# Reading a binding surface on a bacterial acylphosphatase

## The surface under the antibody

The surface this antibody covers is a patch of two helices and the loops beside them. It has a greasy middle, a scatter of charged residues around it, and a tryptophan and two prolines at one edge. The target is a bacterial acylphosphatase, a small enzyme that splits acyl phosphates. The binder is an antibody Fv, with one heavy and one light variable domain.

Everything that follows, structures and binding effects alike, was computed; none of it was measured.

Target sequence: MADREAHVIVSGRVQGVWFRASTKEAADRVGARGWVRNLPDGRVEALIQGSEEQVRAVIDFMKVGPPGARVEDIQVVWKEPDQVYDSFSITYA

Starting binder, heavy and light chains: VH: QVQLQQPGAELVMPGASVKLSCKASGYTFTLYSMHWVKQRPGEGLEWIGEIRPGNGKTNDNQKFKGKATLTVDKSSSTAYMQLSSLTSEDSAVYYCARIDLILPGGYGTDYWGQGTSVTVSS VL: DIQMTQSPSSLSASLGGKVTITCKASQDVRFLLAWYQHKPGKGPRLLIHYIIRLAPGIPSRFSGSGSGRDYSFSISNLEPVDIATYYCLQLGKTGTFGAGTKLELK

Here is the predicted structure of the unmutated complex.
């Protein structure tokens, strides 16, 4: 079974609202791997690996975010994985 | 259509063990945690624990450590809970449930089995 | 473990009325707080998740609110079908149900 990978950027009120922690929780619960981070411009960026269903589940979470978030835009680019991640981590730019 | 099938009843002797099954269908078994919940007659709901079928990791209520052991068989899409050293306090209905409180936007619908009634008699 | 104190343990209310049930957590559960309806002979039914979000198919007369440690759940325009026991559930780390609130109609 080939892994899928998505690069995701969300805009809006997405920092300071537990967005990264909640994204990691969603990824861990479904078994997706990769990372999520804050960008200096106020956006949140993620790289999500797993089966298509696992990746889509995390993307679907990121479309809405935790209750304190207001996601105004989401950009998703699907691509082939070129690096394998063992877990899902919060990282820093 | 998501279904969680549980046996209706189990009659067991004190001191024995029982292994309760929960067969899942209609969804990707490894994508969602399986939860187990206890209800004694006339009492409220009590959370026992959860298991992530993709990696077998559990998150257990400390009250049930040593009592309940959660496992899965991915090939049959079946979750199991073994109850050990049974006493009359273990007589209850035990539900399996696919509970997901974190994936909003229409994917947060949970599903419950019908429950297995466990009776521990001497 | 996080303890959940649910109040009241029982309620009587009139048809068309409004009731409010509360849960207080022993520590902050963030947003992983849900409300369930449970009727005899049936499995529990999710009403609200993420503190405030209605589950699919649940009518808007059900509502939730709260933050931190204090959470509320309300039913307006009470109907006979609402006779049930209601529970809060937190899944912040481990899971904990509240003790339940039995709702009866006058």
């Amino acid at each position: 079974m080939a892994d899928r990978e998505a690069h995701v950027i969300v805009s809006g009120r997405v920092q300071g609202v537990w967005f990264r922690a909640s994204t990691k929780e969603a990824a861990d619960r479904v078994g997706a791997r990769g990372w999520v981070r804050n960008l200096p411009d106020g956006r949140v960026e993620a790289l999500i690996q797993g089966s298509e269903e696992q990746v889509r589940a995390v993307i679907d979470f990121m479309k809405v975010g935790p209750p304190g978030a207001r996601v105004e835009d989401i950009q998703v680019v699907w691509k082939e994985p070129d690096q394998v991640y063992d877990s899902f981590s919060i990282t820093y730019a | 259509q998501v279904q969680l099938q549980q046996p209706g009843a189990e009659l067991v002797m004190p001191g024995a063990s029982v292994k309760l099954s929960c067969k899942a269908s209609g969804y990707t078994f490894t994508l969602y945690s399986m939860h187990w919940v206890k209800q004694r007659p006339g009492e409220g709901l009590e959370w026992i624990g959860e298991i992530r079928p993709g990696n077998g990791k559990t998150n257990d209520n400390q009250k049930f450590k040593g009592k309940a052991t959660l496992t899965v068989d991915k090939s049959s899409s079946t979750a199991y809970m073994q109850l050990s050293s049974l006493t009359s306090e273990d007589s209850a209905v035990y539900y399996c449930a696919r509970i997901d409180l974190i994936l909003p936007g229409g994917y947060g619908t949970d599903y419950w089995g019908q429950g297995t009634s466990v009776t521990v008699s001497s | 473990d996080i303890q959940m104190t649910q109040s009241p343990s029982s309620l009587s209310a009139s048809l068309g009325g409004k009731v409010t049930i509360t849960c207080k957590a022993s520590q902050d559960v963030r947003f992983l707080l849900a409300w369930y309806q449970h009727k005899p002979g049936k499995g529990p039914r999710l009403l609200i998740h993420y503190i405030i979000r209605l589950a699919p198919g649940i009518p808007s007369r059900f509502s939730g609110s709260g933050s931190g440690r204090d959470y509320s759940f309300s039913i307006s325009n009470l109907e006979p079908v609402d006779i049930a026991t209601y529970y809060c559930l937190q899944l912040g780390k481990t899971g904990t149900f509240g003790a339940g609130t039995k709702l009866e109609l006058k």

Residues are numbered sequentially along each chain as shown, not by an antibody scheme.

In the starting model, the heavy chain sat over the helices. Heavy L31, in the first loop, lay against target V30, E53 and Q54, while heavy T28 hydrogen-bonded to E53. From the second loop, heavy E50 made a salt bridge with target R29, and heavy R52 hydrogen-bonded to the backbone of D28. In the third loop, heavy I102 met E25, A26 and R29, and heavy P104 met F61 and V64. The light chain took the edge: light F31 rested on W18, P66 and P67, light L32 touched E25, and light Y50 reached F61 and P67. This was our first reference.

## Heavy loop one, and a quiet spot in light loop two

The first mutant carried two mutations, heavy L31W and heavy Y107H. It was predicted to bind far worse, so the reference stood. L31 had been seated on V30, E53 and Q54, while Y107, in the third heavy loop, only grazed D60. The model gave no trustworthy placement for either new side chain. Tryptophan is much larger than leucine and may not have fitted that seat, but with two mutations together the blame can't be assigned.

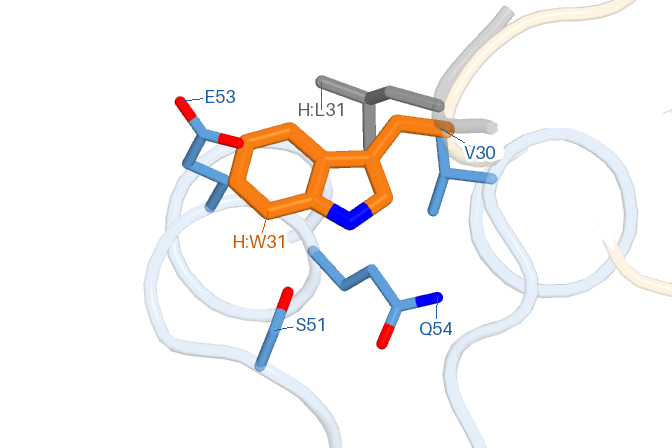
Close-up of heavy L31W laid onto the earlier pose, with the old side chain in gray, the new one in orange and target residues V30, S51, E53 and Q54 in blue. These views use one predicted model apiece and draw its polar contacts as dashes; some don't hold up in repeat predictions, and the text doesn't count them.

Next came light I51V, in the second light loop. This mutant was predicted to bind better and became the reference. Neither isoleucine nor valine held a steady contact with the target, so the gain was not made at position 51 itself. The visible change was next door in the first loop: light R30 left W18 and formed a salt bridge with target E25. Pairing opposite charges may have helped, though the model doesn't show how the mutation led to it.

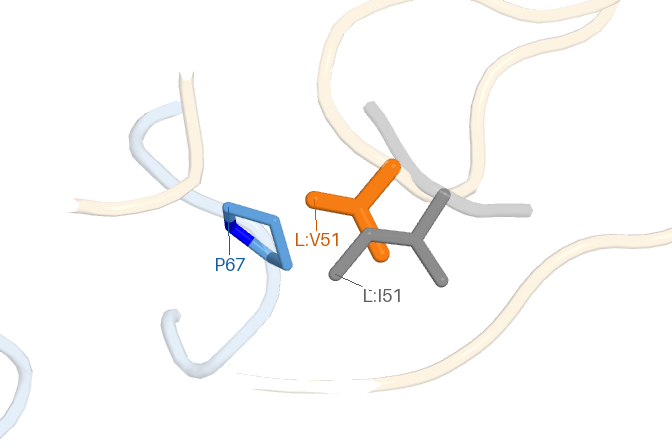
Close-up of light I51V, with target residue P67 drawn.

## The tryptophan edge and heavy loop three

Light F31H changed the aromatic residue at the target's edge. Its predicted binding was about level with the reference, which was kept. Phenylalanine had touched W18 and P67; histidine kept only P67. Histidine is still a flat ring, though a more polar one, which may be why the swap was tolerated.

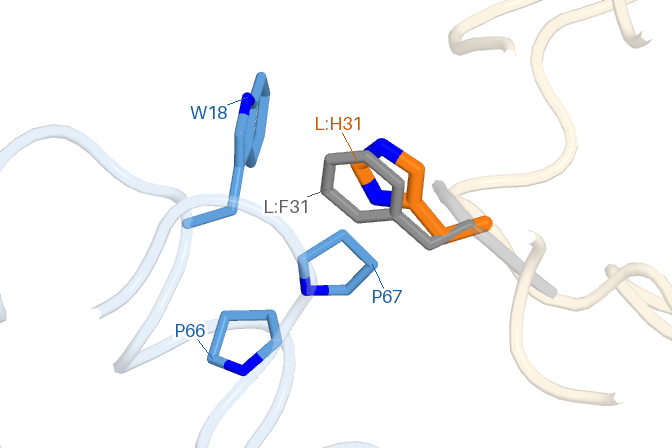
Close-up of light F31H, with target residues W18, P66 and P67 drawn.

Then heavy Y107Q, in the third heavy loop. The modelled interaction came out essentially unchanged in strength, and the reference stayed. Tyrosine had leaned on target D60, while glutamine made no steady contact. The tyrosine's touch on that acidic residue was apparently worth little.

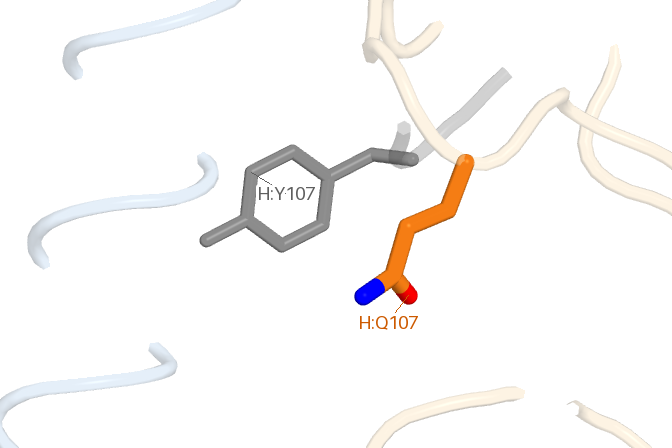
Close-up of heavy Y107Q, with the old binder laid onto the new pose and no target residue close enough to be drawn.

In the same loop, heavy L103V shortened a greasy side chain. It was predicted to be harmless, neither helping nor hurting noticeably, and was not carried forward. Leucine had sat against A57; the smaller valine only brushed A26 and A57. Both are hydrophobic, so the character of the spot was preserved even as the contact thinned.

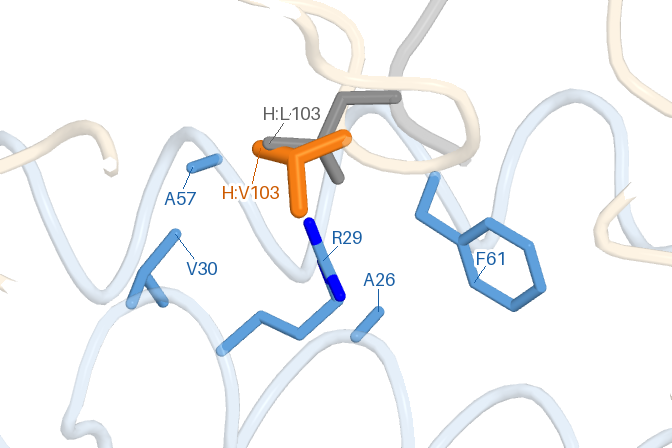
Close-up of heavy L103V, with target residues A26, R29, V30, A57 and F61 drawn.

## The light-chain loops, then heavy loops one and two

The following mutant paired light L32I with light I52A. The modelled interface deteriorated, and the reference held. L32 had been lying against E25, but isoleucine merely skimmed E25 and R29. I52, in the second light loop, had covered P67, and alanine was too short to keep a steady contact there. Elsewhere, light R30 swung back to W18 and lost its salt bridge with E25, and heavy L103 came away from A57. Lost greasy contact is a fair suspicion, but the two mutations were never separated.

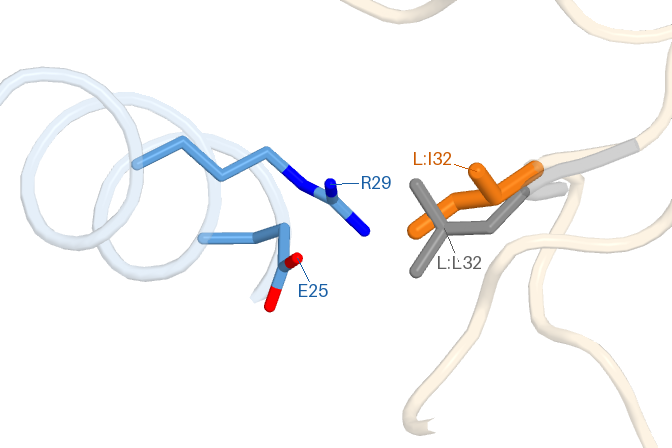
Close-up of light L32I, with target residues E25 and R29 drawn.

Now heavy S33G together with heavy R52E, in the first and second heavy loops. This mutant scored below the reference in the predictions and was dropped. Position 33 had no steady target contact before or after. R52 had hydrogen-bonded to the backbone of D28, and glutamate made no steady contact at all. Swapping a positive side chain for a negative one beside an aspartate is a plausible cause, though the glycine can't be cleared.

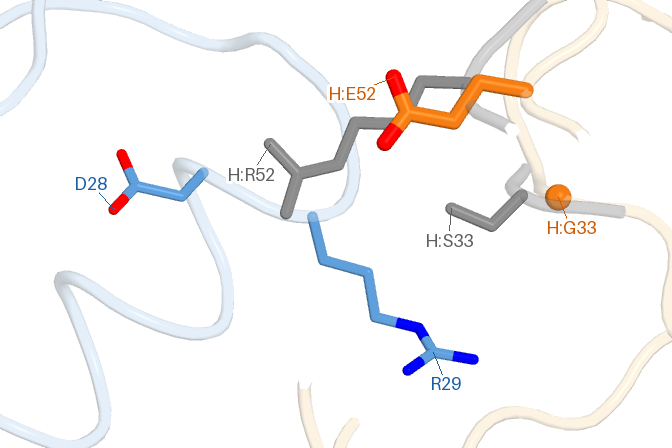
Close-up of heavy R52E and heavy S33G, with target residues D28 and R29 drawn.

Heavy L31I returned to the first heavy loop with a single mutation. It was predicted to be helpful and became the new reference. Isoleucine touched the same three residues as leucine, V30, E53 and Q54, so the contact list at position 31 doesn't explain the gain. Around it, heavy Y32 picked up a hydrogen bond to E53 and light L32 settled on R29, which may have contributed. One new feature looked unhelpful: light R30 now lay close to target R29, two positive charges side by side.

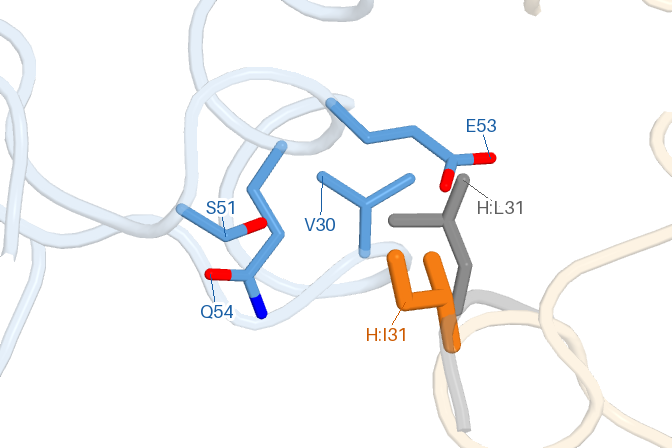
Close-up of heavy L31I, with target residues V30, S51, E53 and Q54 drawn.

## The tryptophan edge against heavy loop three

Light F31I put a branched aliphatic side chain at the edge. It was predicted to bind far worse, and the reference remained. Phenylalanine had covered W18, P66 and P67, and isoleucine kept only P67. Losing W18 can't be the whole story, because histidine had lost it too without a penalty. Here the disturbance also reached the heavy chain: I31 left V30, Y32 lost its hydrogen bond to E53, and Y107 left D60. That wider loss may account for the size of the drop.

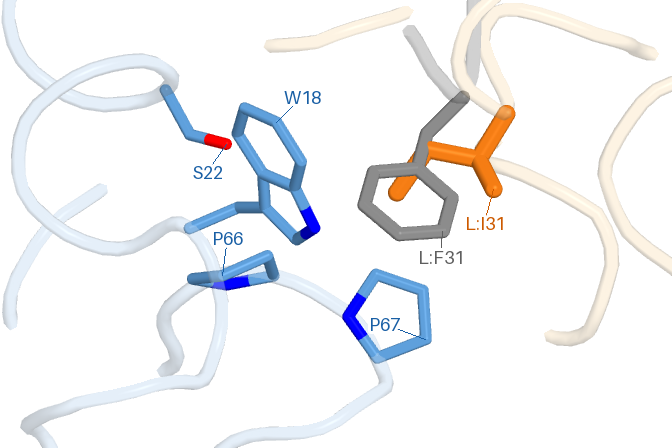
Close-up of light F31I, with target residues W18, S22, P66 and P67 drawn.

Heavy D100N and heavy G106E arrived together in the third heavy loop. The modelled interface improved, and both mutations were carried forward. D100 had made no steady contact, and asparagine only grazed R29 and V30; position 106 touched nothing before or after. The direct contacts therefore say little. Light R30 did move away from target R29, and easing that clash of like charges may have helped. Which mutation mattered remains open.

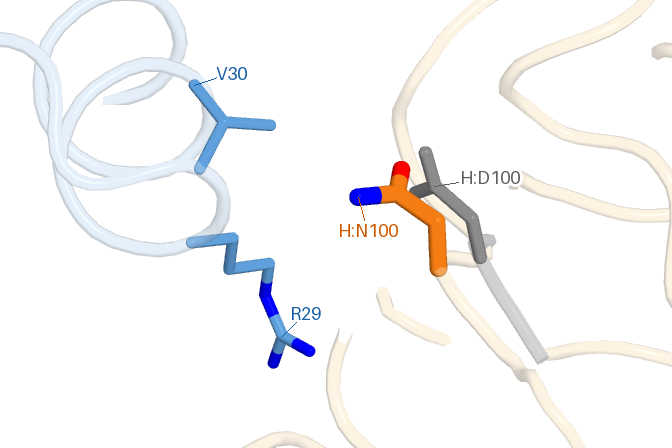
Close-up of heavy D100N, with target residues R29 and V30 drawn.

Light F31P came next at the edge. The modelled interaction got weaker, so the reference was unchanged. Proline lost all steady contact with W18, P66 and P67. There were gains elsewhere: heavy Y107 met A57 and D60, and the backbone of light G92 hydrogen-bonded to R29. They evidently did not compensate. Proline also stiffens the chain, which may have hurt this loop.

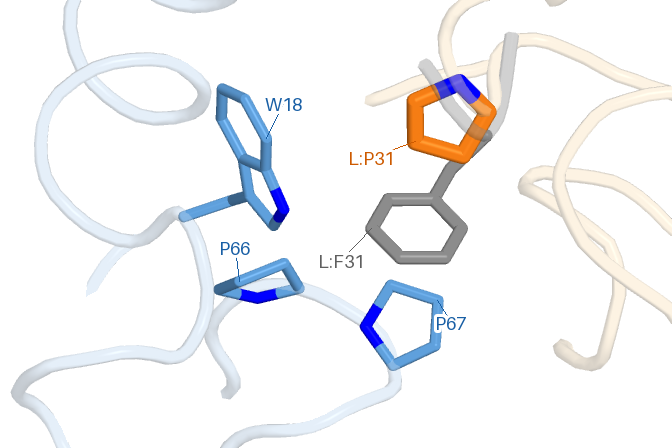
Close-up of light F31P, with target residues W18, P66 and P67 drawn.

## The helix side of both chains

One mutant joined heavy I102L with light L32F. It was predicted to bind far worse and went no further. Oddly, both positions kept their contacts: leucine 102 still covered E25, A26 and F61 and added R29, while phenylalanine 32 still met E25. The damage showed at a neighbor, where light F31 lost W18 and P66. A bulky ring at light 32 might have pushed that loop aside, but the pairing leaves this unproven.

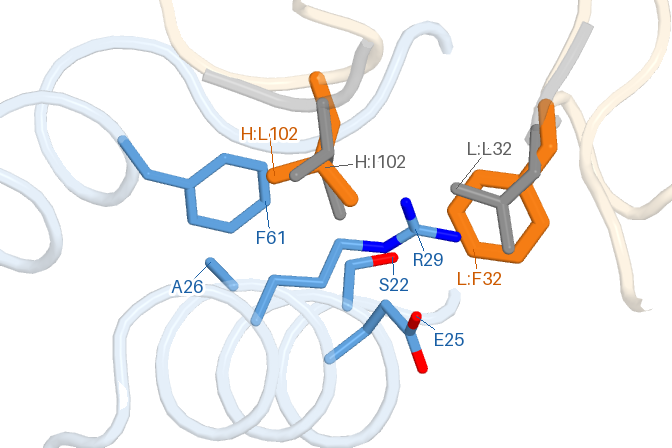
Close-up of heavy I102L and light L32F, with target residues S22, E25, A26, R29 and F61 drawn.

Light L32Y tested a ring at that position alone. It scored below the reference in the predictions, which stayed in place. Tyrosine kept the contact with E25, yet light R30 lost its salt bridge with E25, and light F31 again lost W18 and P66. The larger side chain probably disturbed its neighbors more than it helped itself.

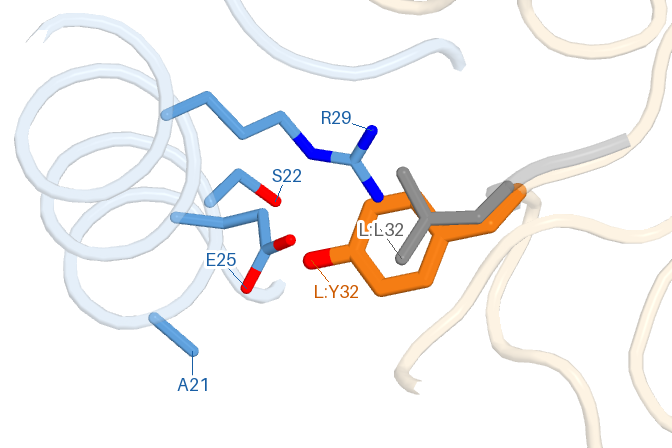
Close-up of light L32Y, with target residues A21, S22, E25 and R29 drawn.

Heavy I31L and heavy P104F were combined across two loops. The pair was predicted to be harmful, and the reference survived. Leucine 31 kept V30, E53 and Q54. Phenylalanine 104 held V64 but lost D60 and F61, perhaps because it is bulkier than proline. Heavy L103 gained V30 and heavy Y107 gained A57, while heavy Y32 lost its hydrogen bond to E53. Either mutation could have contributed.

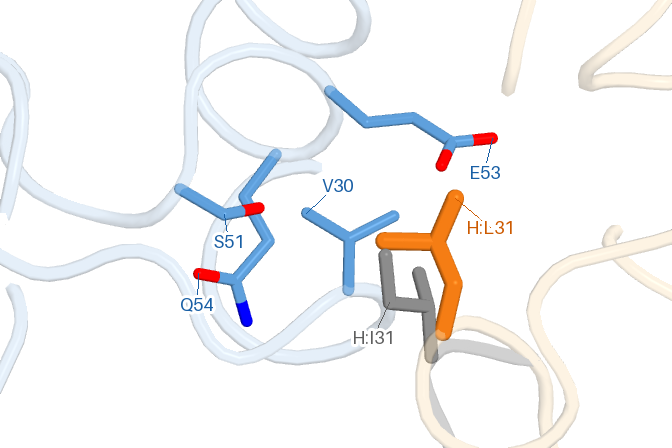
Close-up of heavy I31L, with target residues V30, S51, E53 and Q54 drawn.

## Back to heavy 107 and light 31

Heavy Y107S replaced the tyrosine with a small polar residue. The mutant was predicted to bind better and became the reference. Tyrosine had only brushed E53 and D60, and serine made no steady contact; heavy Y32 also lost its hydrogen bond to E53. The contacts don't explain a gain. They suggest only that neither the large ring nor that hydrogen bond was needed.

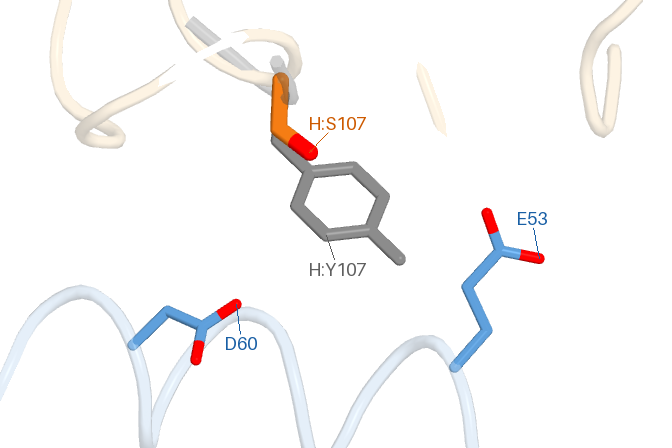
Close-up of heavy Y107S, with target residues E53 and D60 drawn.

Light F31N placed a small polar side chain at the edge. Its predicted binding was about the same as the reference's, and it was not adopted. Asparagine barely met P67, where phenylalanine had covered W18, P66 and P67, and light L32 lost R29. Why so much lost contact cost so little isn't clear from the model.

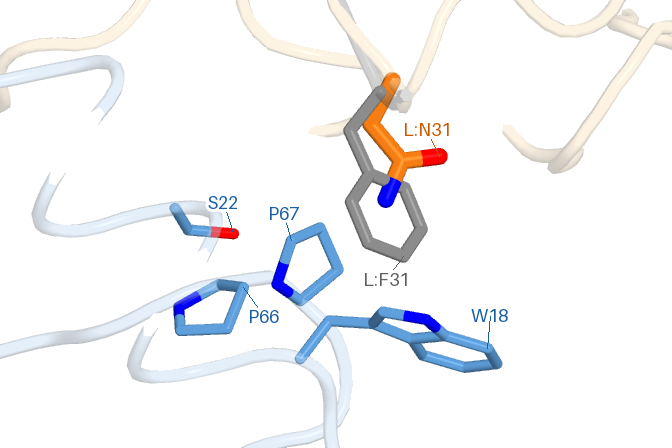
Close-up of light F31N, with target residues W18, S22, P66 and P67 drawn.

## The assembled interface

The best design was therefore the heavy Y107S mutant, which also carried light I51V and heavy L31I, D100N and G106E. It was predicted to bind far better than the start, with a confidently modelled interface.

Final binder, heavy and light chains: VH: QVQLQQPGAELVMPGASVKLSCKASGYTFTIYSMHWVKQRPGEGLEWIGEIRPGNGKTNDNQKFKGKATLTVDKSSSTAYMQLSSLTSEDSAVYYCARINLILPGESGTDYWGQGTSVTVSS VL: DIQMTQSPSSLSASLGGKVTITCKASQDVRFLLAWYQHKPGKGPRLLIHYVIRLAPGIPSRFSGSGSGRDYSFSISNLEPVDIATYYCLQLGKTGTFGAGTKLELK

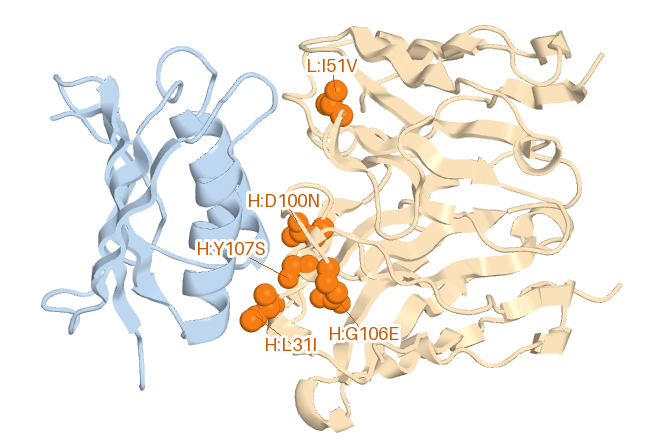
The whole final complex, with the target in pale blue, the binder in pale orange and the side chains that differ from the start as orange spheres.

## What this target wants from a binder

Over the helices, the predictions favored a mid-sized aliphatic residue at heavy 31, against V30, E53 and Q54. Isoleucine beat leucine in the one clean comparison; tryptophan appeared only in a failed pair. Heavy I102 and P104 filled the greasy ground around A26, F61 and V64, and both are best kept, though their replacements were tested only in pairs. Heavy 103 accepted leucine or valine.

Around that core, polar and charged partners matched the target's own. Heavy R52 held the backbone of D28, and a negative charge there is best avoided, with the doubt that glycine 33 came along. Light R30 paired with E25 in the final model, and is better kept away from R29.

On the light side, leucine suited position 32: tyrosine alone was worse, and isoleucine and phenylalanine did badly in pairs. At light 31, phenylalanine, histidine and asparagine were predicted to be about equal, while isoleucine and proline were worse, so the edge by W18 tolerates polarity better than a branched aliphatic or a stiff residue. Light Y50 and I52 completed the cover over P67.

Finally, contact counts alone were a poor guide. At heavy 107, glutamine matched tyrosine and serine beat it, though neither held the target steadily. The predictions favor protecting the well-seated residues and testing the loosely placed ones, one mutation at a time.